Changing a nanobody against a DUF2642 protein

The target is a DUF2642 domain-containing protein from Paenibacillus: MYYEAGRPTMPMSSATAVPPGKYMYTPELPHLMQALRPTYWVVTEPVFMDHLLMHVDQKIRLETAAGPLAGTLAGVAVDHVQIDVNGVPHHVRLSQIVYFTKA

The starting nanobody, numbered sequentially along the chain like the target: QVQLQESGGGLVQAGGSLRLSCAASGSTFNIRRMGWYRQAPGKLRELVAAILVSGSTKYADSVKGRFTISRDNAKNTVYLQMNSLKAEDTAVYYCNALQLRGVRFVKYWGQGTQVTVSS

In silico complex, binder last:
Amino acid sequence: MYYEAGRPTMPMSSATAVPPGKYMYTPELPHLMQALRPTYWVVTEPVFMDHLLMHVDQKIRLETAAGPLAGTLAGVAVDHVQIDVNGVPHHVRLSQIVYFTKA
Amino acid sequence: QVQLQESGGGLVQAGGSLRLSCAASGSTFNIRRMGWYRQAPGKLRELVAAILVSGSTKYADSVKGRFTISRDNAKNTVYLQMNSLKAEDTAVYYCNALQLRGVRFVKYWGQGTQVTVSS
């Protein structure tokens, strides 16, 4: 980030495509990461979570790495969902969901 | 926490219209979905309509084409326009919000507003 007189231009060094969503790249990012020193990193899928939110309290079918589950979507978290299958809570990691459909 | 206040319920003749409002107050940051459920006597509470922060909407099959959900993000308020009302629409209507609190979505409920459709 430059604040010199005139019209500073900060070159974008990325040549790669970025996923959909709002992203910010800056040459200061490596420095910011060192200053923050985060304890945990969580991969999030915010668009997928928003689609799941439409089905809270509705019957859905999840295709998981361990096979299909059908039940009522009771809750959503950033890293997992709760699906109630015949009254039994199942906590399924988002990373283990291949897709879901309406039930 | 989030408080939800419904308004706009009442008695209406079949074929009539009502507009429900639900205002969210308190710590309203990161509310990602708002919506309406209803519960008639002796029945389970059912989702009627929902709207995401993106503007995407969903409706129960029984109300499609008659009900419209909308929102005013500046006021954290959601509306349900109910047209062509039928006796089977008689129920207590509850506002609902899903808020991301830390890493989980938390559900909030209003106290409900009665809608009665007379023949």

All structures and effects described here come from computation rather than experiment.

Would the binder changes Asn30→Arg and Leu52→Asn be considered affinity-maturing?

Prediction: Yes, they mature affinity. In CDR2, Leu52 lies against target Asp50 and Met54, whereas Asn52 keeps only Met54. Removing a greasy side chain from beside an acid may help. Binder Arg33 and Lys58 also gain contact with target Met54 and Gln58, respectively. Position 30 in CDR1 has no lasting contact either way. This variant becomes the parent sequence, the basis for the next step.

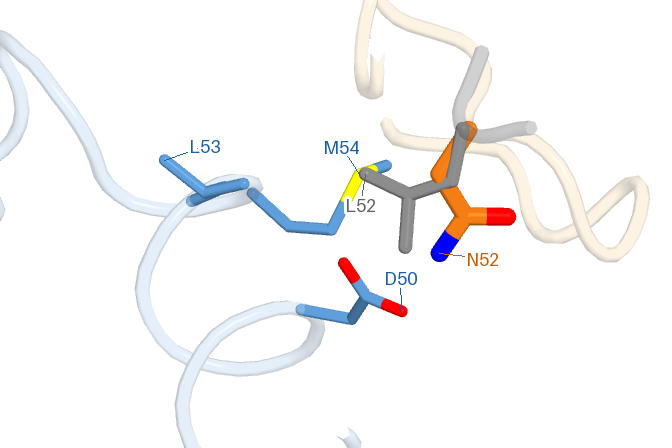
Binder Leu52→Asn near target Asp50, Leu53 and Met54, with the old side chain gray, the new one orange and target residues blue. Here and below, any dashes link polar atoms that lie close in one sampled model; a bond that most other predictions lack is treated as absent in the text.

Tighter or looser binding after Arg33→Lys and Ser56→Ala in the binder?

Prediction: Much looser, with no reliable binding mode. In the parent sequence, Arg33 of CDR1 hydrogen-bonds to the backbone of target Leu53 and rests against Met54, which CDR2's Ser56 only grazes. Lysine keeps the charge but perhaps cannot replace arginine's reach and flat hydrogen-bonding group. Both changes are dropped.

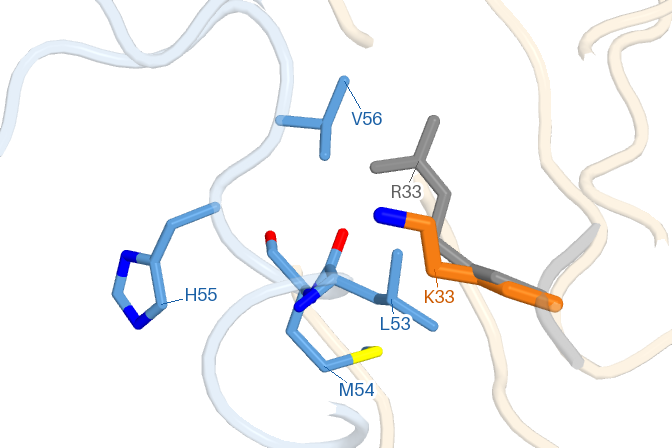
Binder Arg33→Lys overlaid on the parent pose, with target Leu53, Met54, His55 and Val56.

How do binder Leu100→Ser and Phe105→Ile change affinity for the target?

Prediction: They probably lower it sharply. In CDR3, Ile105 still meets target Leu53 and Val76 but lacks the backbone hydrogen bond that Phe105 makes with Val76. Ser100 gives up leucine's light touch on target Val78. Smaller side chains may cover this nonpolar surface less well. The parent sequence stays.

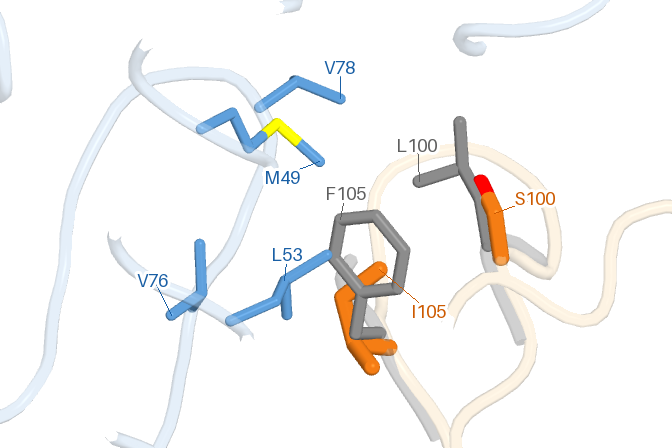
Binder Phe105→Ile and Leu100→Ser, with target Met49, Leu53, Val76 and Val78.

Up, down, or flat: binding after Ser54→Lys and Val103→Gly in the binder?

Prediction: Up. Gly103 in CDR3 loses valine's side-chain contact with target Val78 but keeps the backbone hydrogen bond to it. Neither serine nor lysine at CDR2 position 54 engages the target consistently. The contacts do not explain the gain, though glycine might let the loop bend more comfortably. Both changes enter the parent sequence.

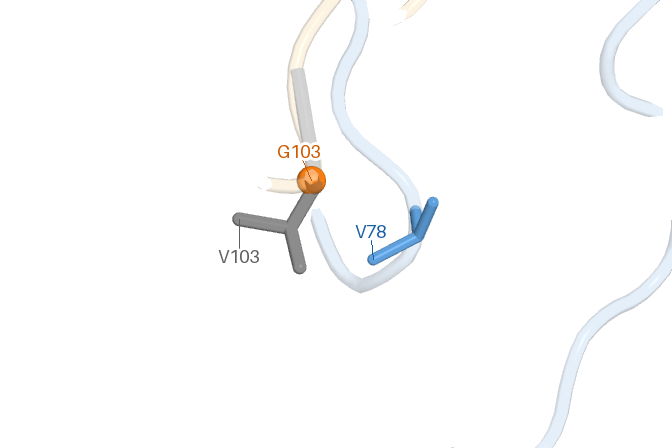
Binder Val103→Gly beside target Val78.

Which direction does affinity move with binder Phe29→Gly and Lys58→Met?

Prediction: Nowhere; it stays about where it is. Position 29 in CDR1 has no regular target partner before or after. In CDR2, Met58 lies against target Met54 and Gln58 just as lysine does, suggesting that the long chain matters more than its charge. Neither change is kept.

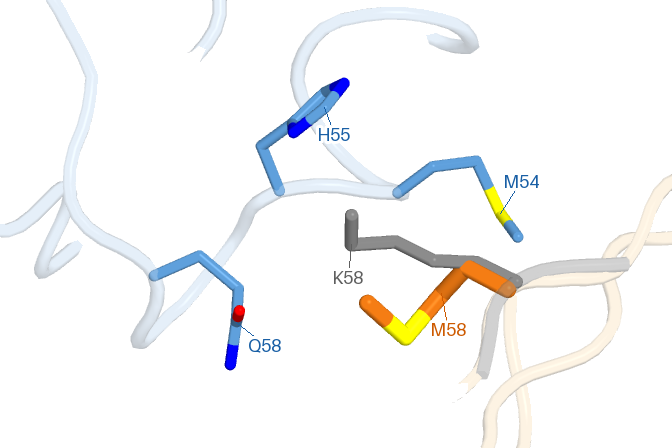
Binder Lys58→Met, with target Met54, His55 and Gln58.

Would binder Asn52→His and Leu98→Arg help or hurt the interaction?

Prediction: Hurt, and badly; the complex has no dependable arrangement. In the parent sequence, Asn52 touches target Met54, and CDR3's Leu98 makes a nonpolar contact with target Val56. A ring at the first site or a long, charged chain at the second could disrupt the fit. The pair is set aside.

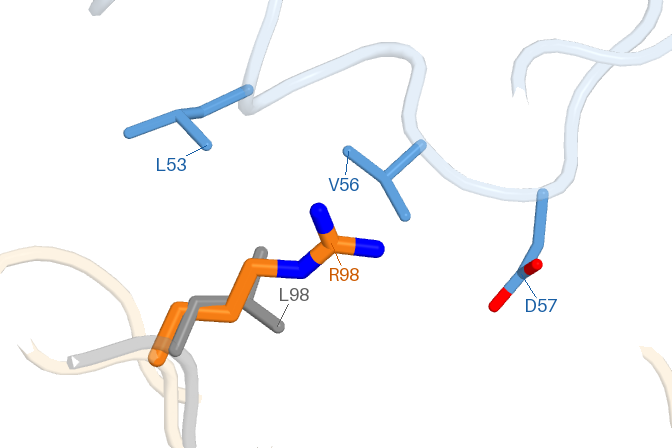
Binder Leu98→Arg overlaid on the parent pose, with target Leu53, Val56 and Asp57.

Would binder Arg32→Ala with Lys58→Met count as affinity-maturing?

Prediction: No, affinity stays roughly flat. Ala32 in CDR1 loses arginine's salt bridge to target Asp50 and only brushes Leu53. Met58 keeps target Gln58 and trades Met54 for His55. Binder Arg33 gains a hydrogen bond to the backbone of target Val56, and binder Phe105 reaches target Met49, which may offset the lost bridge. The parent sequence is unchanged.

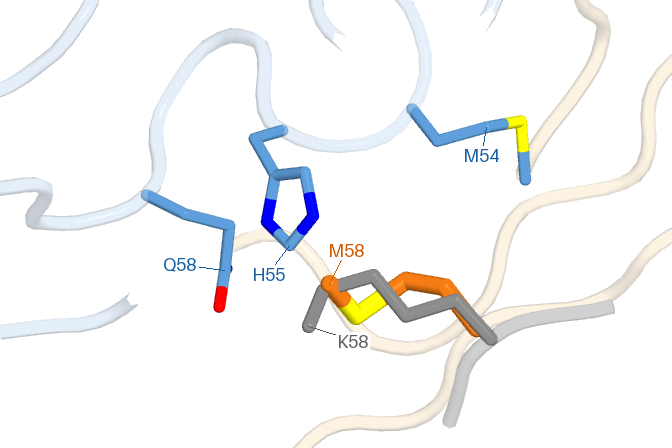
Binder Lys58→Met beside target Met54, His55 and Gln58.

Tighter or looser binding after binder Arg33→Tyr and Leu98→Tyr?

Prediction: Far looser, and no trustworthy pose emerges. The original residues serve neighboring parts of the target, Arg33 at Leu53 and Met54, and Leu98 at Val56. Two stiff rings may crowd this stretch, and tyrosine may be unable to reproduce arginine's bond to the target backbone. Neither is carried forward.

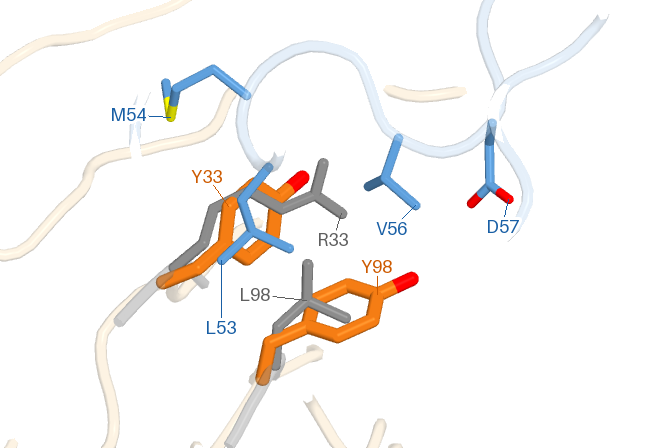
Binder Arg33→Tyr and Leu98→Tyr, with target Leu53, Met54, Val56 and Asp57.

How do binder Arg30→Gly and Lys58→Met change affinity?

Prediction: They probably leave it unchanged. Position 30 again has no persistent contact, so its side chain seems dispensable. Met58 holds target Met54 but not Gln58, and binder Lys107 loses its hydrogen bond to the backbone of target Ala74, at little apparent cost. The parent sequence stands.

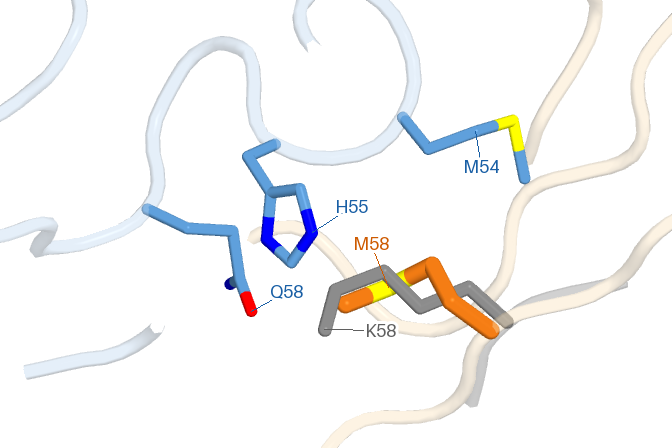
Binder Lys58→Met near target Met54, His55 and Gln58.

Up, down, or flat: binding after binder Arg32→Tyr and Lys58→Met?

Prediction: Essentially flat. Tyr32 stays against target Leu53 but cannot form the salt bridge to Asp50. Binder Lys54 takes up that bridge, plausibly compensating, while Met58 preserves lysine's contacts. Binder Arg33 gains a bond to the backbone of target Val56, but binder Leu100 and Arg104 slip off target Val78 and Ala77. The changes are not adopted.

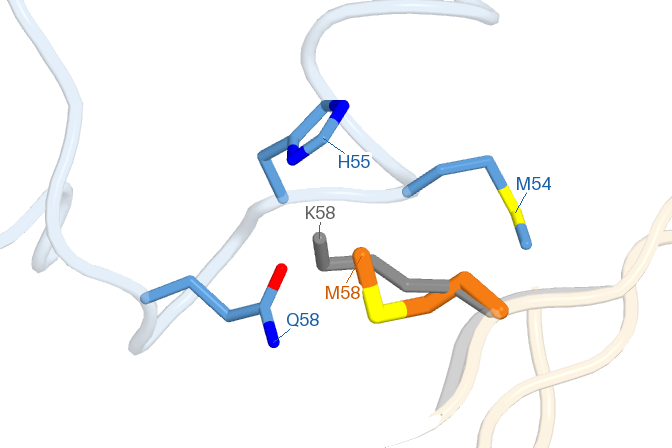
Binder Lys58→Met, the parent overlaid on the variant's pose, with target Met54, His55 and Gln58.

Which direction does affinity move with binder Arg32→His and Thr57→Leu?

Prediction: Steeply downward. His32 keeps target Leu53 and loses the bridge to Asp50, which binder Lys54 again picks up. Position 57 in CDR2 only skims target Met54 with either residue, and binder Leu100 leaves target Val78. Much the same happens with Tyr32 without a penalty, so the contacts do not account for this drop. The parent sequence is retained.

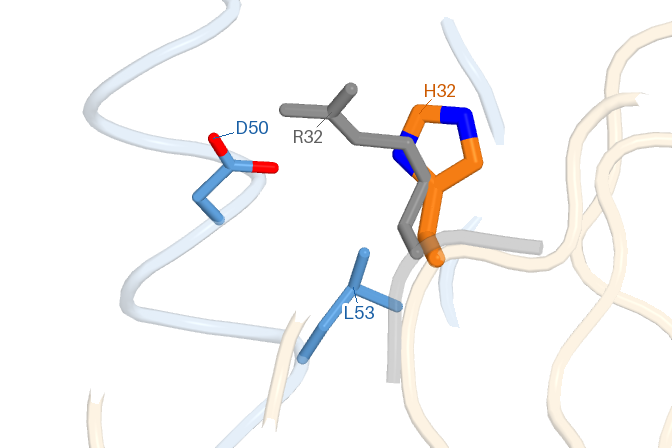
Binder Arg32→His, with target Asp50 and Leu53.

Would binder Phe29→Gly and Ser56→Trp help or hurt the interaction?

Prediction: Help. Where serine only grazes target Met54, Trp56 spreads across Asp50, His51 and Met54 on the target helix. Binder Lys54 also gains a salt bridge to target Asp50, and binder Phe105 reaches target Met49. Gly29 remains without a partner and appeared earlier in a neutral pair, so the broad tryptophan ring is the likelier contributor. This becomes the parent sequence.

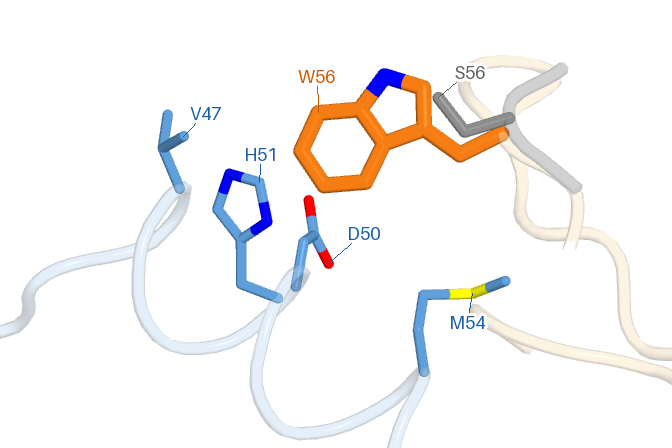
Binder Ser56→Trp, with target Val47, Asp50, His51 and Met54.

Would binder Lys54→Arg and Leu100→Ile be considered affinity-maturing?

Prediction: No, they erode affinity. Arg54 keeps the salt bridge to target Asp50 and adds contact with Val47, while Ile100 meets target Val78 as leucine does. Binder Lys107 loses its bond to the backbone of target Ala74, but that loss was tolerated before, so the contacts give no clear reason. Both changes are dropped.

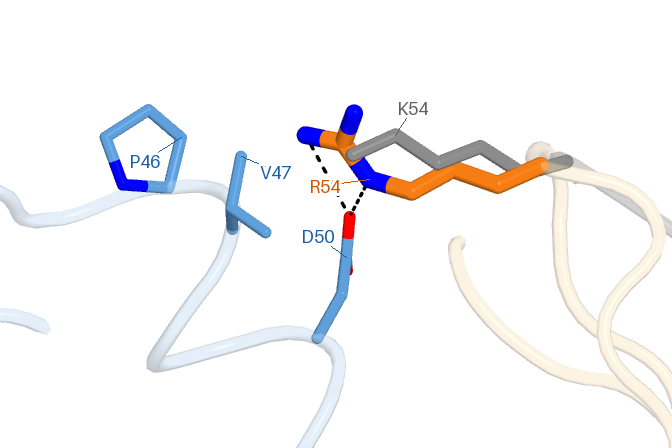
Binder Lys54→Arg, with target Pro46, Val47 and Asp50.

Tighter or looser binding after binder Trp56→Asn and Leu98→Trp?

Prediction: Much looser. Asn56 gives up tryptophan's spread over the target helix and scarcely reaches Met54. Trp98 touches target Leu53 as well as Val56, but its bulk may push neighbors away: binder Leu47, Lys54 and Leu100 lose target Gln58, Asp50 and Val78, respectively. The parent sequence stays.

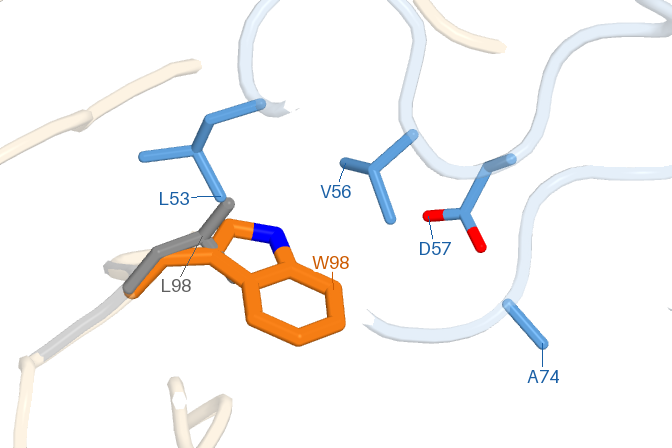
Binder Leu98→Trp, with target Leu53, Val56, Asp57 and Ala74.

How do binder Arg32→Glu and Phe105→Gln change affinity?

Prediction: They probably lower it. Glu32 replaces a salt bridge with a like charge beside target Asp50. Gln105 keeps the backbone pairing with target Val76 and adds hydrogen bonds to the backbone of Ala74 and Val76, but loses the ring's nonpolar contacts with Met49, Leu53 and Val76. Binder Leu100 and Arg104 also lose their partners. The new bonds seem not to repay the repulsion and lost packing, and the variant is discarded.

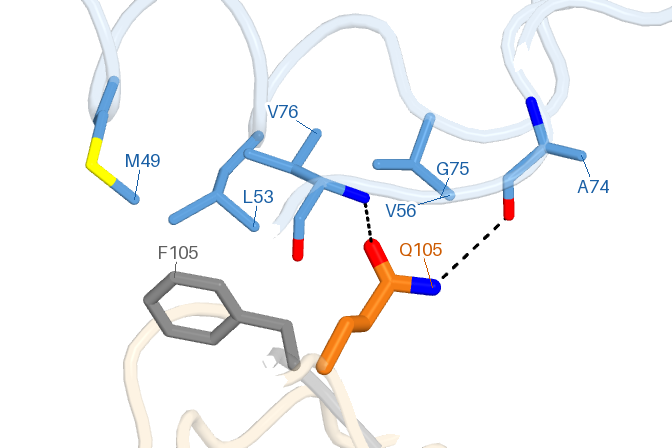
Binder Phe105→Gln, with target Met49, Leu53, Val56, Ala74, Gly75 and Val76.

Up, down, or flat: binding after binder Trp56→Val and Arg104→Glu?

Prediction: Far down, with no credible placement on the target. Valine is probably too small to cover target Asp50, His51 and Met54 as Trp56 does. Glu104 reverses the charge of a CDR3 residue that leans on target Ala77. Either could contribute, and neither is kept.

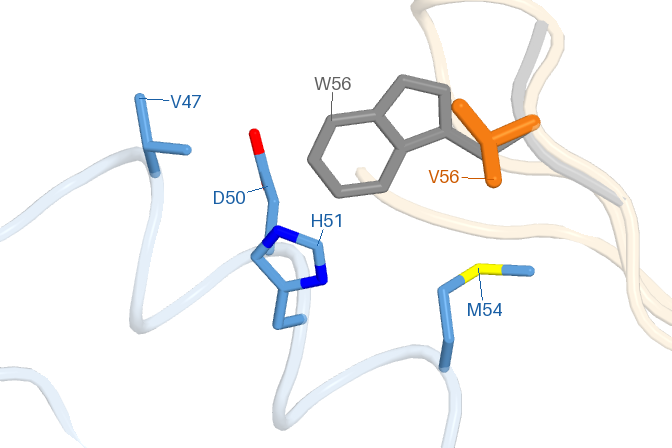
Binder Trp56→Val overlaid on the parent pose, with target Val47, Asp50, His51 and Met54.

Which direction does affinity move with binder Gly103→Tyr and Lys107→Asn?

Prediction: Downward. Tyr103 keeps the backbone bond to target Val78, but its ring adds no contact. Asn107 in CDR3, shorter and uncharged, loses both lysine's salt bridge to target Asp57 and its bond to the backbone of Ala74, the most visible explanation. The parent sequence is unchanged.

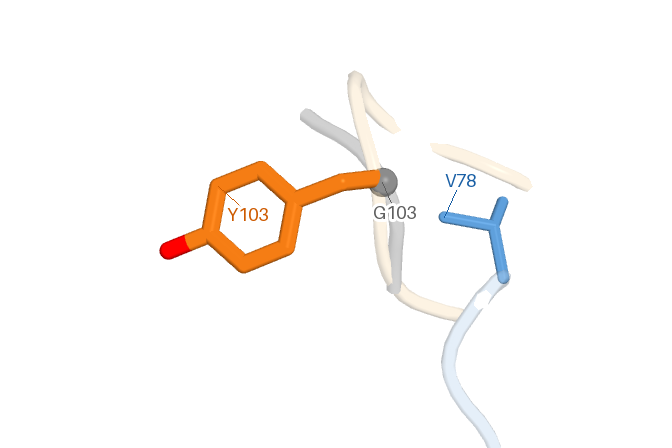
Binder Gly103→Tyr beside target Val78.

Would binder Arg33→His and Arg104→Val help or hurt the interaction?

Prediction: Hurt, severely. His33 retains the bond to the backbone of target Leu53 and the contact with Met54, and Val104 still meets target Ala77. Binder Lys58 and Phe105 lose target Gln58 and Met49, which hardly explains so large a fall. The loss of two positive charges may matter. The pair is dropped.

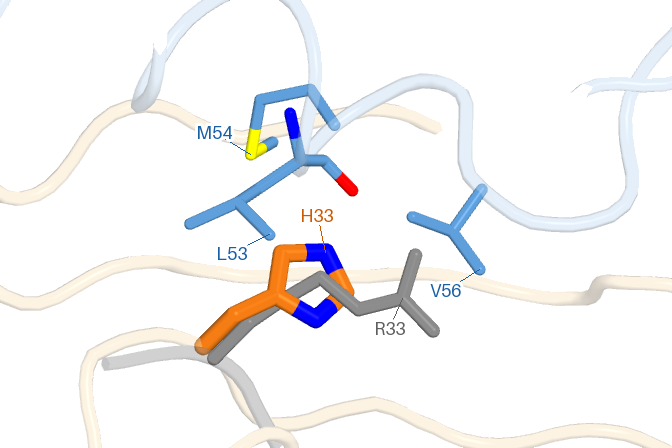
Binder Arg33→His, with target Leu53, Met54 and Val56.

Would binder Asn52→Phe and Leu100→Tyr count as affinity-maturing?

Prediction: No, they erode affinity heavily, leaving the pose uncertain. Aromatic rings replace the smaller Asn52, against target Met54, and Leu100, against target Val78. As with histidine earlier, position 52 may lack room for a ring, though neither is tested alone. The parent sequence stands.

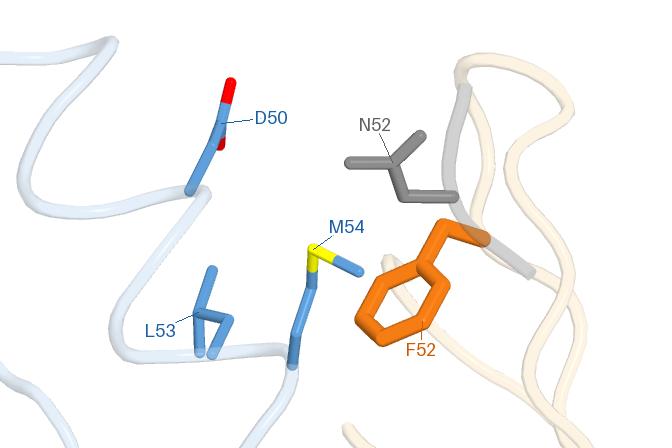
Binder Asn52→Phe, with target Asp50, Leu53 and Met54.

The best design overall carries Phe29→Gly, Asn30→Arg, Leu52→Asn, Ser54→Lys, Ser56→Trp and Val103→Gly. It is predicted to bind far better than the starting nanobody, with a confidently modelled interface.

Its sequence: QVQLQESGGGLVQAGGSLRLSCAASGSTGRIRRMGWYRQAPGKLRELVAAINVKGWTKYADSVKGRFTISRDNAKNTVYLQMNSLKAEDTAVYYCNALQLRGGRFVKYWGQGTQVTVSS

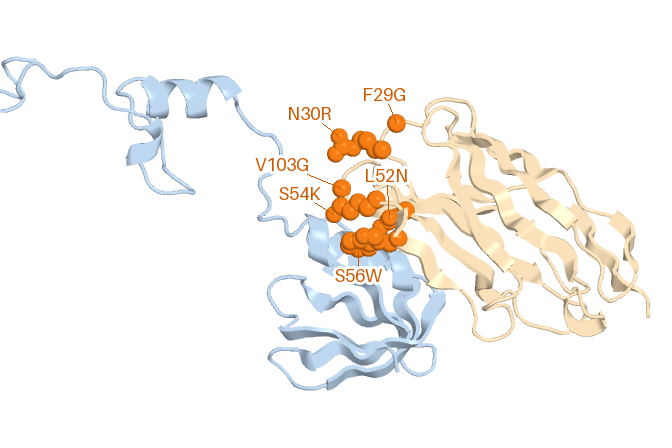
The final complex, target pale blue and binder pale orange, with side chains that differ from the start as orange spheres.

What does this target want from a binder? Because changes come in pairs, single-position preferences are inferences. Along the target helix, the predictions favor a broad aromatic side chain at binder position 56, compact asparagine at 52, and arginine at 33 bonding to the backbone of target Leu53. Binder Arg32 and Lys54 supply positive charge to target Asp50, although Arg32 can be replaced in some combinations. Position 58 accepts a long chain, charged or not, and positions 29 and 30 make no lasting contact.

In CDR3, the predictions favor leucines at 98 and 100 against target Val56 and Val78, phenylalanine at 105 over target Met49, Leu53 and Val76, and arginine at 104 beside target Ala77. Binder Gly103 and Phe105 pair their backbones with target Val78 and Val76. Binder Lys107 and framework Tyr37 engage target Asp57, and framework Leu47 meets target Gln58, though those framework positions are never varied.

The predictions argue against replacing binder Arg33 or Lys107, shrinking Trp56 or Phe105, putting rings at 52 or bulkier residues at 98, and placing an acid beside target Asp50.